The target is a bacterial aldo/keto reductase.

Target sequence: MIKAIGVSNFSPAQLADLMTFNSIAPMVNQVETHPFCQQWQAADFMQQHQITIEAWAPFAEGKNDIFTQPLVVSLAQRYHKSVAQIILRWLLQRNVVVIPKSVNPQRIAENFSVFDFSLTDQDMATIATLDLGKPLIANHADPERIKFIGTRHFAT

Starting minibinder sequence: SEAIERMQYRGRRFTVRVRKDPARPDNLIAVAEPDEPSPAADADARELLRLLFYTLGIYDFRIRRRDGLIEVQALN

Computed backbone of the complex, before any changes:
Amino acid sequence: MIKAIGVSNFSPAQLADLMTFNSIAPMVNQVETHPFCQQWQAADFMQQHQITIEAWAPFAEGKNDIFTQPLVVSLAQRYHKSVAQIILRWLLQRNVVVIPKSVNPQRIAENFSVFDFSLTDQDMATIATLDLGKPLIANHADPERIKFIGTRHFAT
Amino acid sequence: SEAIERMQYRGRRFTVRVRKDPARPDNLIAVAEPDEPSPAADADARELLRLLFYTLGIYDFRIRRRDGLIEVQALN
Repeated sequence: MIKAIGVSNFSPAQLADLMTFNSIAPMVNQVETHPFCQQWQAADFMQQHQITIEAWAPFAEGKNDIFTQPLVVSLAQRYHKSVAQIILRWLLQRNVVVIPKSVNPQRIAENFSVFDFSLTDQDMATIATLDLGKPLIANHADPERIKFIGTRHFAT
Repeated sequence: SEAIERMQYRGRRFTVRVRKDPARPDNLIAVAEPDEPSPAADADARELLRLLFYTLGIYDFRIRRRDGLIEVQALN
């Protein structure tokens, strides 16, 4: 049996502390990831250490007018896609996976339409300007949000 | 037609091929081909494809090994 060790809401510094003192790197870290909290430095750190970044709240739970945000709407119009499809394609091109129940199935059941287009590097840079560099949803000082998610969800 | 995506999971690289199911054209089939085949690569392919389908909002699917590769097929 292979045990997968997962954590949630660990910063790069907290991951480094965990790895230094325990000699076991987590295989996954579940973090808030959407256009207003993009996790670029954290994702670079995690990828360098073979830790999978898993997004929760990929649509910011509808907050901050994400579905009417002018830059994302402009991309959606140009590519003839929905805002949700633009955001999912953006995550796909970054190798960011989404945890279950963070996605509304009725809004994205169309499926091959995420694969028939690509965002250019310029489009990715445009989306990057939306990053607030801090959580929109997570309580950043709450230690209850930083936790091990154990092996019960990742056993093979 | 077929979409081809380069994806990574836990540091392992895959070529993922996605196509419409010929028997159910509203559904998708995806296959993950690892750069370095192994039993560990198969385990990671299963999880990668499961998470890919979750990302697409597809929760009813079957994962199986077919022709030496891991395949996921939507069952909607």

Every structure and binding outcome described here is a computed prediction, and none has been measured.

## Variant 1: A3S + L56Y

Binder Ala3, on the first strand, rests against target Phe112 and Phe115, while Leu56, on the binder's helix, touches target Val114 and Phe115. Together, the mutations are predicted to weaken binding greatly, and the starting design remains the running best. No reliable complex emerges. Either a polar serine or a bulky tyrosine could upset this hydrophobic patch, but their effects cannot be separated.

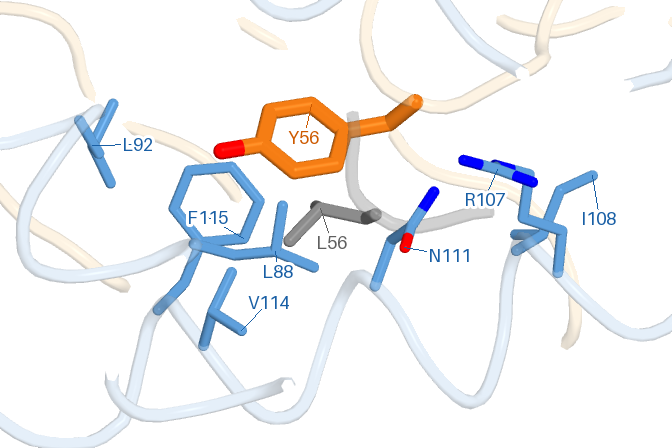
L56Y, with the old side chain gray, the new one orange and target residues, including Val114 and Phe115, blue. The close-ups each come from a single predicted structure, whose polar contacts are dashed; the text counts only contacts that most of the models share.

## Variant 2: S1Y + R10E

Binder Ser1 only grazes target Phe112. Arg10, in a binder loop, lies against target Met27 and makes a backbone hydrogen bond to target Thr52. Predicted binding is much weaker, and both mutations are dropped. The binder's placement becomes too uncertain to read contacts from, so the charge reversal and the larger terminal residue both remain suspects.

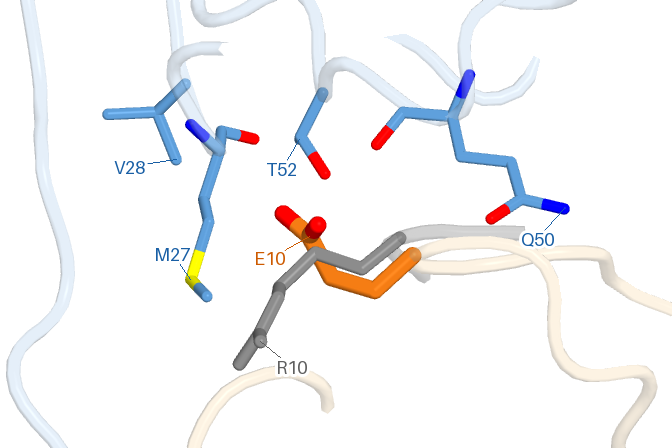
R10E, laid onto the earlier design's pose, near target Met27 and Thr52.

## Variant 3: L51R

Leu51, on the binder's helix, makes a hydrophobic contact with target Val97. With arginine here, the design is expected to be a much stronger binder, and it becomes the running best. Arg51 keeps that contact and adds a salt bridge to target Glu54, while binder Tyr59 gains contact with target Pro100. Arginine probably suits the site because its hydrocarbon stem can stand in for leucine while its charged tip reaches the acid.

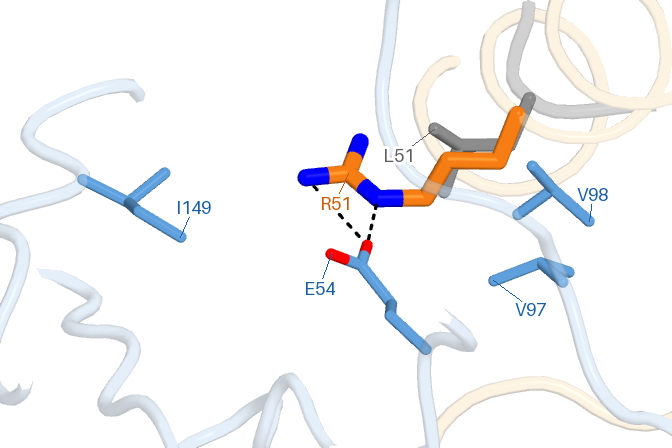
L51R beside target Glu54 and Val97.

## Variant 4: T55Y

Thr55, on the binder's helix, sits against target Val98 and hydrogen bonds to its backbone. Tyrosine is predicted to weaken binding sharply and is not kept. The model finds no convincing arrangement for the two proteins. Although both residues carry a hydroxyl, tyrosine holds it much farther out, so the ring likely crowds the site without replacing the bond.

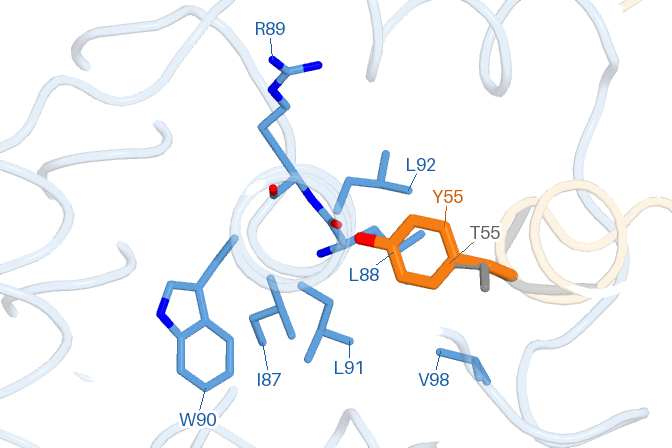
T55Y, superimposed on the earlier pose, near target Leu92 and Val98.

## Variant 5: R10K + K20E

Binder Arg10 contacts target Met27 and Thr52, and Lys20, on the binder's second strand, leans on target Phe112. The variant is expected to be a much weaker binder and is discarded. It yields no dependable complex to explain the loss. Lysine for arginine looks milder than a charge reversal, but this pairing cannot show which mutation matters.

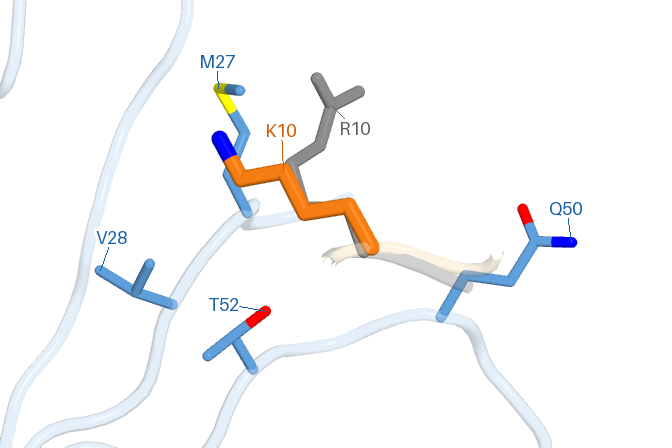
R10K, placed on the earlier pose, with target Met27 and Thr52.

## Variant 6: R10F

Here binder Arg10, with its contact to target Met27 and backbone bond to target Thr52, changes alone. Predicted binding is weaker, so arginine stays. Phe10 preserves both interactions and adds packing against Thr52, so the contacts do not explain the decline. This loop may simply favor a flexible, polar side chain.

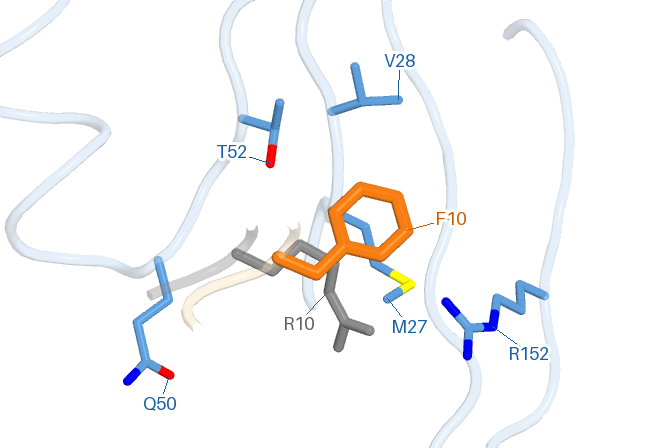
R10F among target Met27, Thr52 and Arg152.

## Variant 7: R51Q

Binder Arg51 pairs with target Glu54 and lies along target Val97. Replacing it with glutamine is predicted to weaken binding greatly, and the running best stands. Gln51 still touches Val97 but loses Glu54. Like the original leucine, it offers packing without charge, which points to the salt bridge as the source of arginine's advantage.

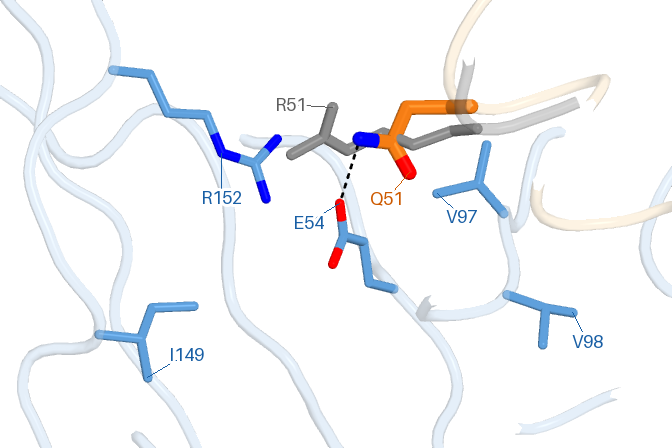
R51Q with target Glu54, Val97 and Arg152.

## Variant 8: A30M

Ala30, on the binder's third strand, makes no consistent contact with the target. Methionine is predicted to strengthen binding and joins L51R in the running best. Met30 reaches target Phe115. Its long, flexible, nonpolar side chain probably fills space beside the ring that alanine leaves empty, extending an existing hydrophobic cluster.

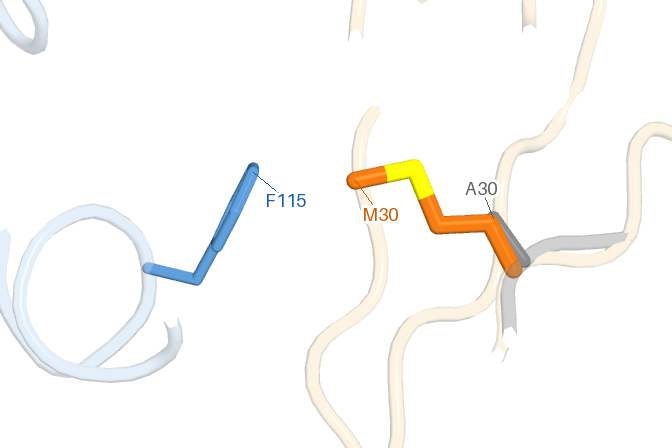
A30M next to target Phe115.

## Variant 9: K20A + R51V

Binder Lys20 touches target Phe112, and binder Arg51 engages target Glu54 and Val97. With both shortened, predicted binding is far weaker, and neither mutation is retained. The binder cannot be placed with confidence. Losing the salt bridge is a plausible cause, given R51Q, though K20A may also contribute.

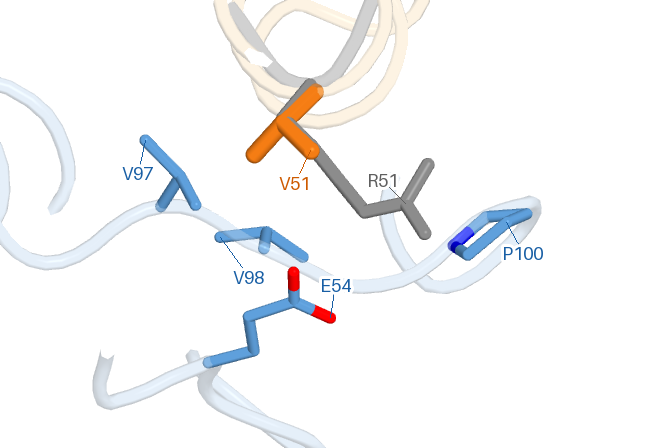
R51V, overlaid on the earlier pose, near target Glu54 and Val97.

## Variant 10: L56I

In the running best, binder Leu56 nestles among target Asn111, Val114 and Phe115. Isoleucine leaves predicted binding about the same, so leucine is retained. Ile56 meets the same partners, and binder Thr55 picks up a contact with target Leu92. The site appears to tolerate different branching when size and hydrophobicity are preserved.

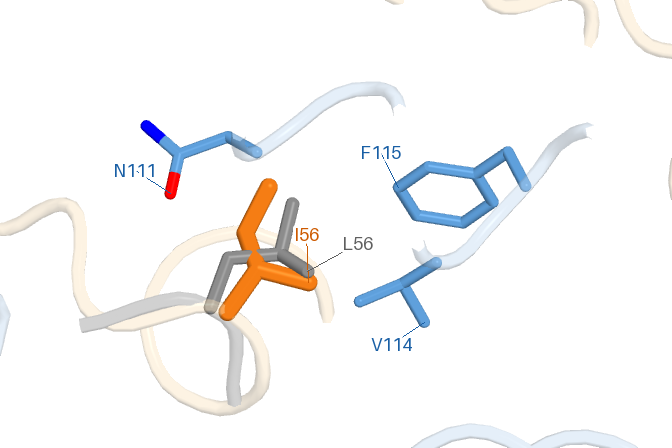
L56I among target Asn111, Val114 and Phe115.

## Variant 11: A3Y

Binder Ala3 presents only a methyl group to target Phe112 and Phe115. The tyrosine variant is expected to be a far weaker binder and is set aside. No trustworthy complex results. An aromatic ring might seem a natural partner for phenylalanines, but where alanine already makes contact there is probably little room for one.

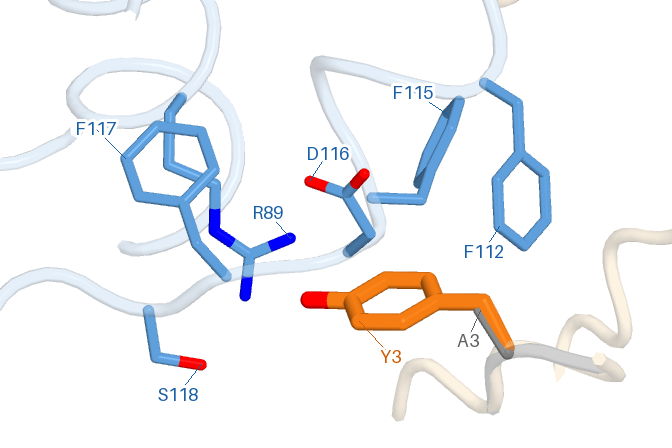
A3Y, laid onto the earlier pose, beside target Phe112 and Phe115.

## Variant 12: Q8S

Gln8, on the binder's first strand, makes a backbone hydrogen bond to target Asn95. Predicted binding is essentially unchanged with serine, and the running best keeps glutamine. Ser8 forms the same bond. A main-chain interaction can survive a change of side chain, which likely explains the tolerance.

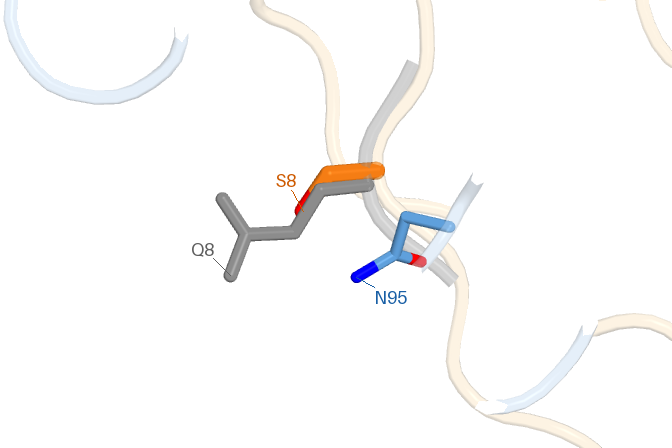
Q8S beside target Asn95.

## Variant 13: K20R

Binder Lys20 rests on the ring of target Phe112. Arginine is predicted to strengthen binding and is carried forward with L51R and A30M. Arg20 only brushes Phe112 in this model, so the contacts do not account for the gain. Its longer reach and broader charged group may suit the surrounding surface.

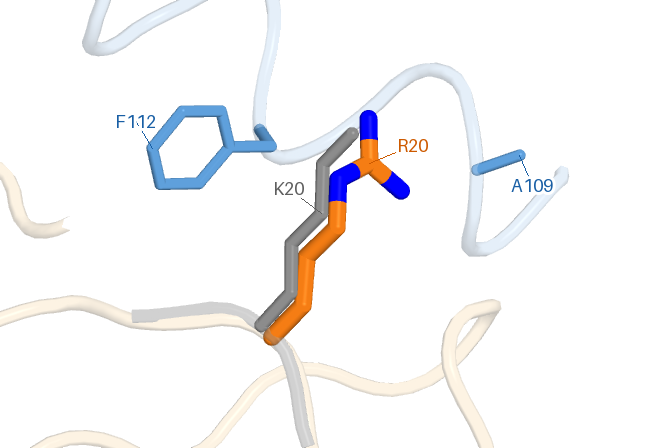
K20R with target Ala109 and Phe112.

## Variant 14: G57Q

Gly57, in the loop after the binder's helix, lightly touches the target from Val103 to Gln106. With glutamine, predicted binding is weaker, so glycine remains. Gln57 makes only glancing contacts, while binder Tyr59 loses its hydrogen bond to the backbone of target Val103 and its packing against target Pro105. Glycine permits unusual backbone angles, and the loop may need them to position Tyr59.

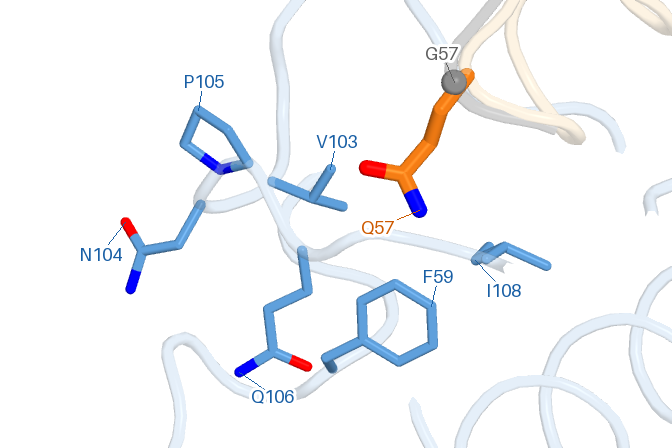
G57Q near target Val103, Asn104, Pro105 and Gln106.

## Variant 15: Y54K

Tyr54, on the binder's helix, lies against target Pro100. The mutation is predicted to weaken binding severely and is rejected. The modelled binder no longer has a well-defined position. Aromatic rings pack well on proline, and a flexible, charged lysine probably cannot replace that flat surface.

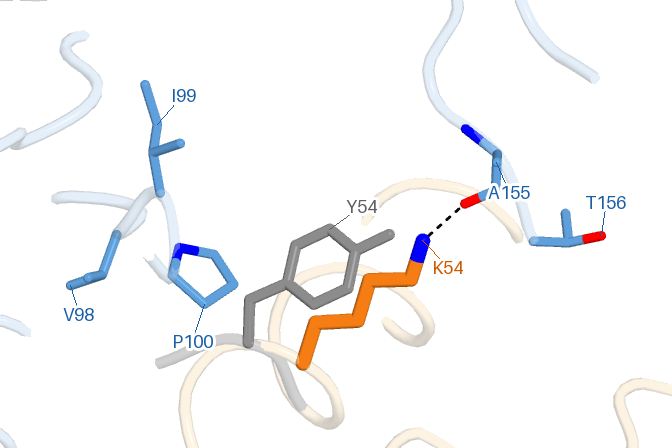
Y54K, superimposed on the earlier pose, near target Val98, Ile99 and Pro100.

## Variant 16: L48H + Y54W

On the binder's helix, Leu48 just skims target Val97, and Tyr54 contacts target Pro100. This variant is expected to be a stronger binder, and both mutations enter the running best. Trp54 keeps the proline contact, His48 has no consistent target partner, and binder Arg51 now lies near the like charge of target Arg152. A broader ring against the proline is a plausible reason for the gain, but neither mutation is tested alone.

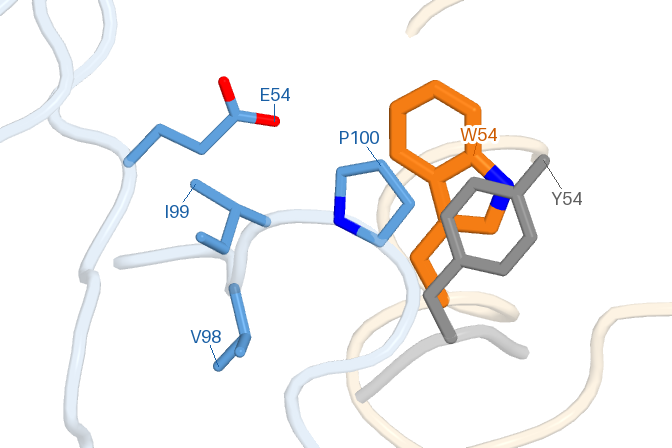
Y54W with target Glu54, Val98 and Pro100.

## Variant 17: R51Y

Binder Arg51 bridges to target Glu54 and touches target Val97, with the positive target Arg152 close by. Predicted binding is much weaker with tyrosine, so arginine is kept. Tyr51 retains the Val97 contact and hydrogen bonds to Arg152, but the salt bridge is gone. Pairing with Glu54 appears to outweigh both the new bond and any relief from repulsion.

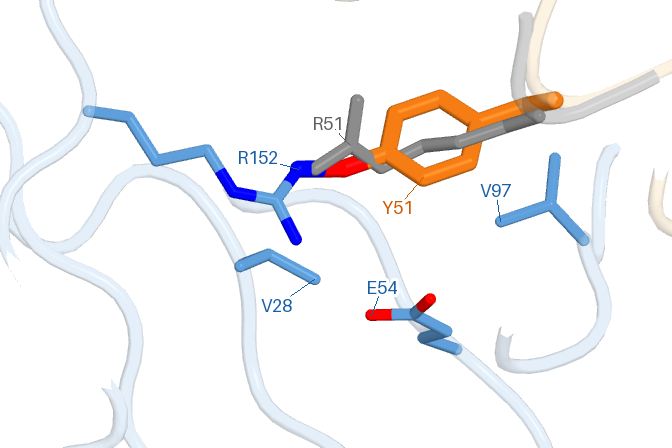
R51Y among target Glu54, Val97 and Arg152.

## Variant 18: I58E

Ile58, in the loop beyond the binder's helix, sits against target Asn111. Glutamate is predicted to weaken binding greatly and is not adopted. Without a reliable complex the cause is uncertain, but putting a carboxylate where a nonpolar side chain packs may cost it its surrounding water with little in return.

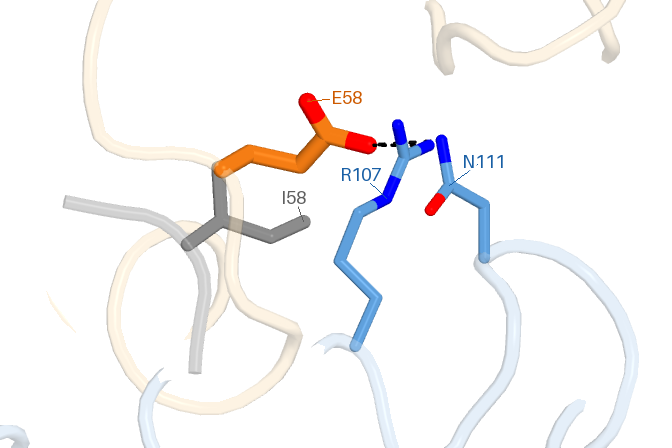
I58E near target Arg107 and Asn111.

## The resulting design

The overall best is variant 16, which carries K20R + A30M + L48H + L51R + Y54W. Its predicted binding is much stronger than that of the starting design, and its interface is modelled with confidence.

Final sequence: SEAIERMQYRGRRFTVRVRRDPARPDNLIMVAEPDEPSPAADADAREHLRRLFWTLGIYDFRIRRRDGLIEVQALN

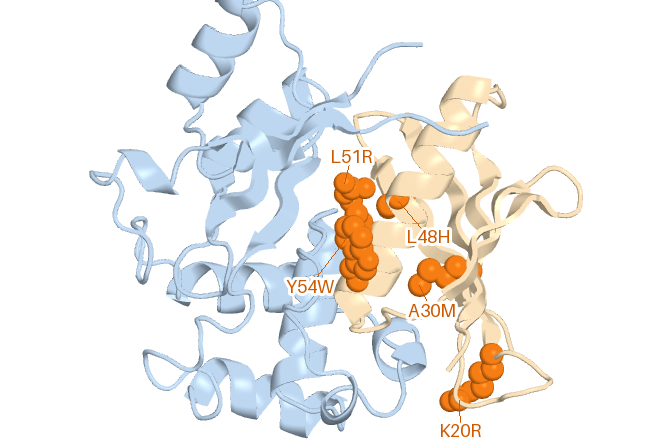
The whole final complex, with the target pale blue, the binder pale orange and side chains that differ from the start as orange spheres.

The predictions favor a binder that surrounds target Phe112, Val114 and Phe115 with nonpolar side chains of fitting size: small Ala3, Val18, Leu28, the longer Met30, and leucine or isoleucine at position 56. They also favor an aromatic ring at binder position 54 against target Pro100, and a compact Thr55 bonded to the backbone of target Val98.

Among charged residues, the clearest preference is for binder Arg51, which combines packing on target Val97 with a salt bridge to target Glu54. Arginine is also favored at binder position 20, where the final model pairs it with target Glu110, while binder Glu5 pairs with target Arg89. Binder positions 8 and 10 supply backbone bonds to target Asn95 and Thr52, and binder Tyr59 bonds to the target backbone from Lys101 to Val103.

On the binder, the predictions argue against neutral residues at position 51, bulky rings at 3, 10 and 55, charged replacements at 54 and 58, and glutamine in place of Gly57.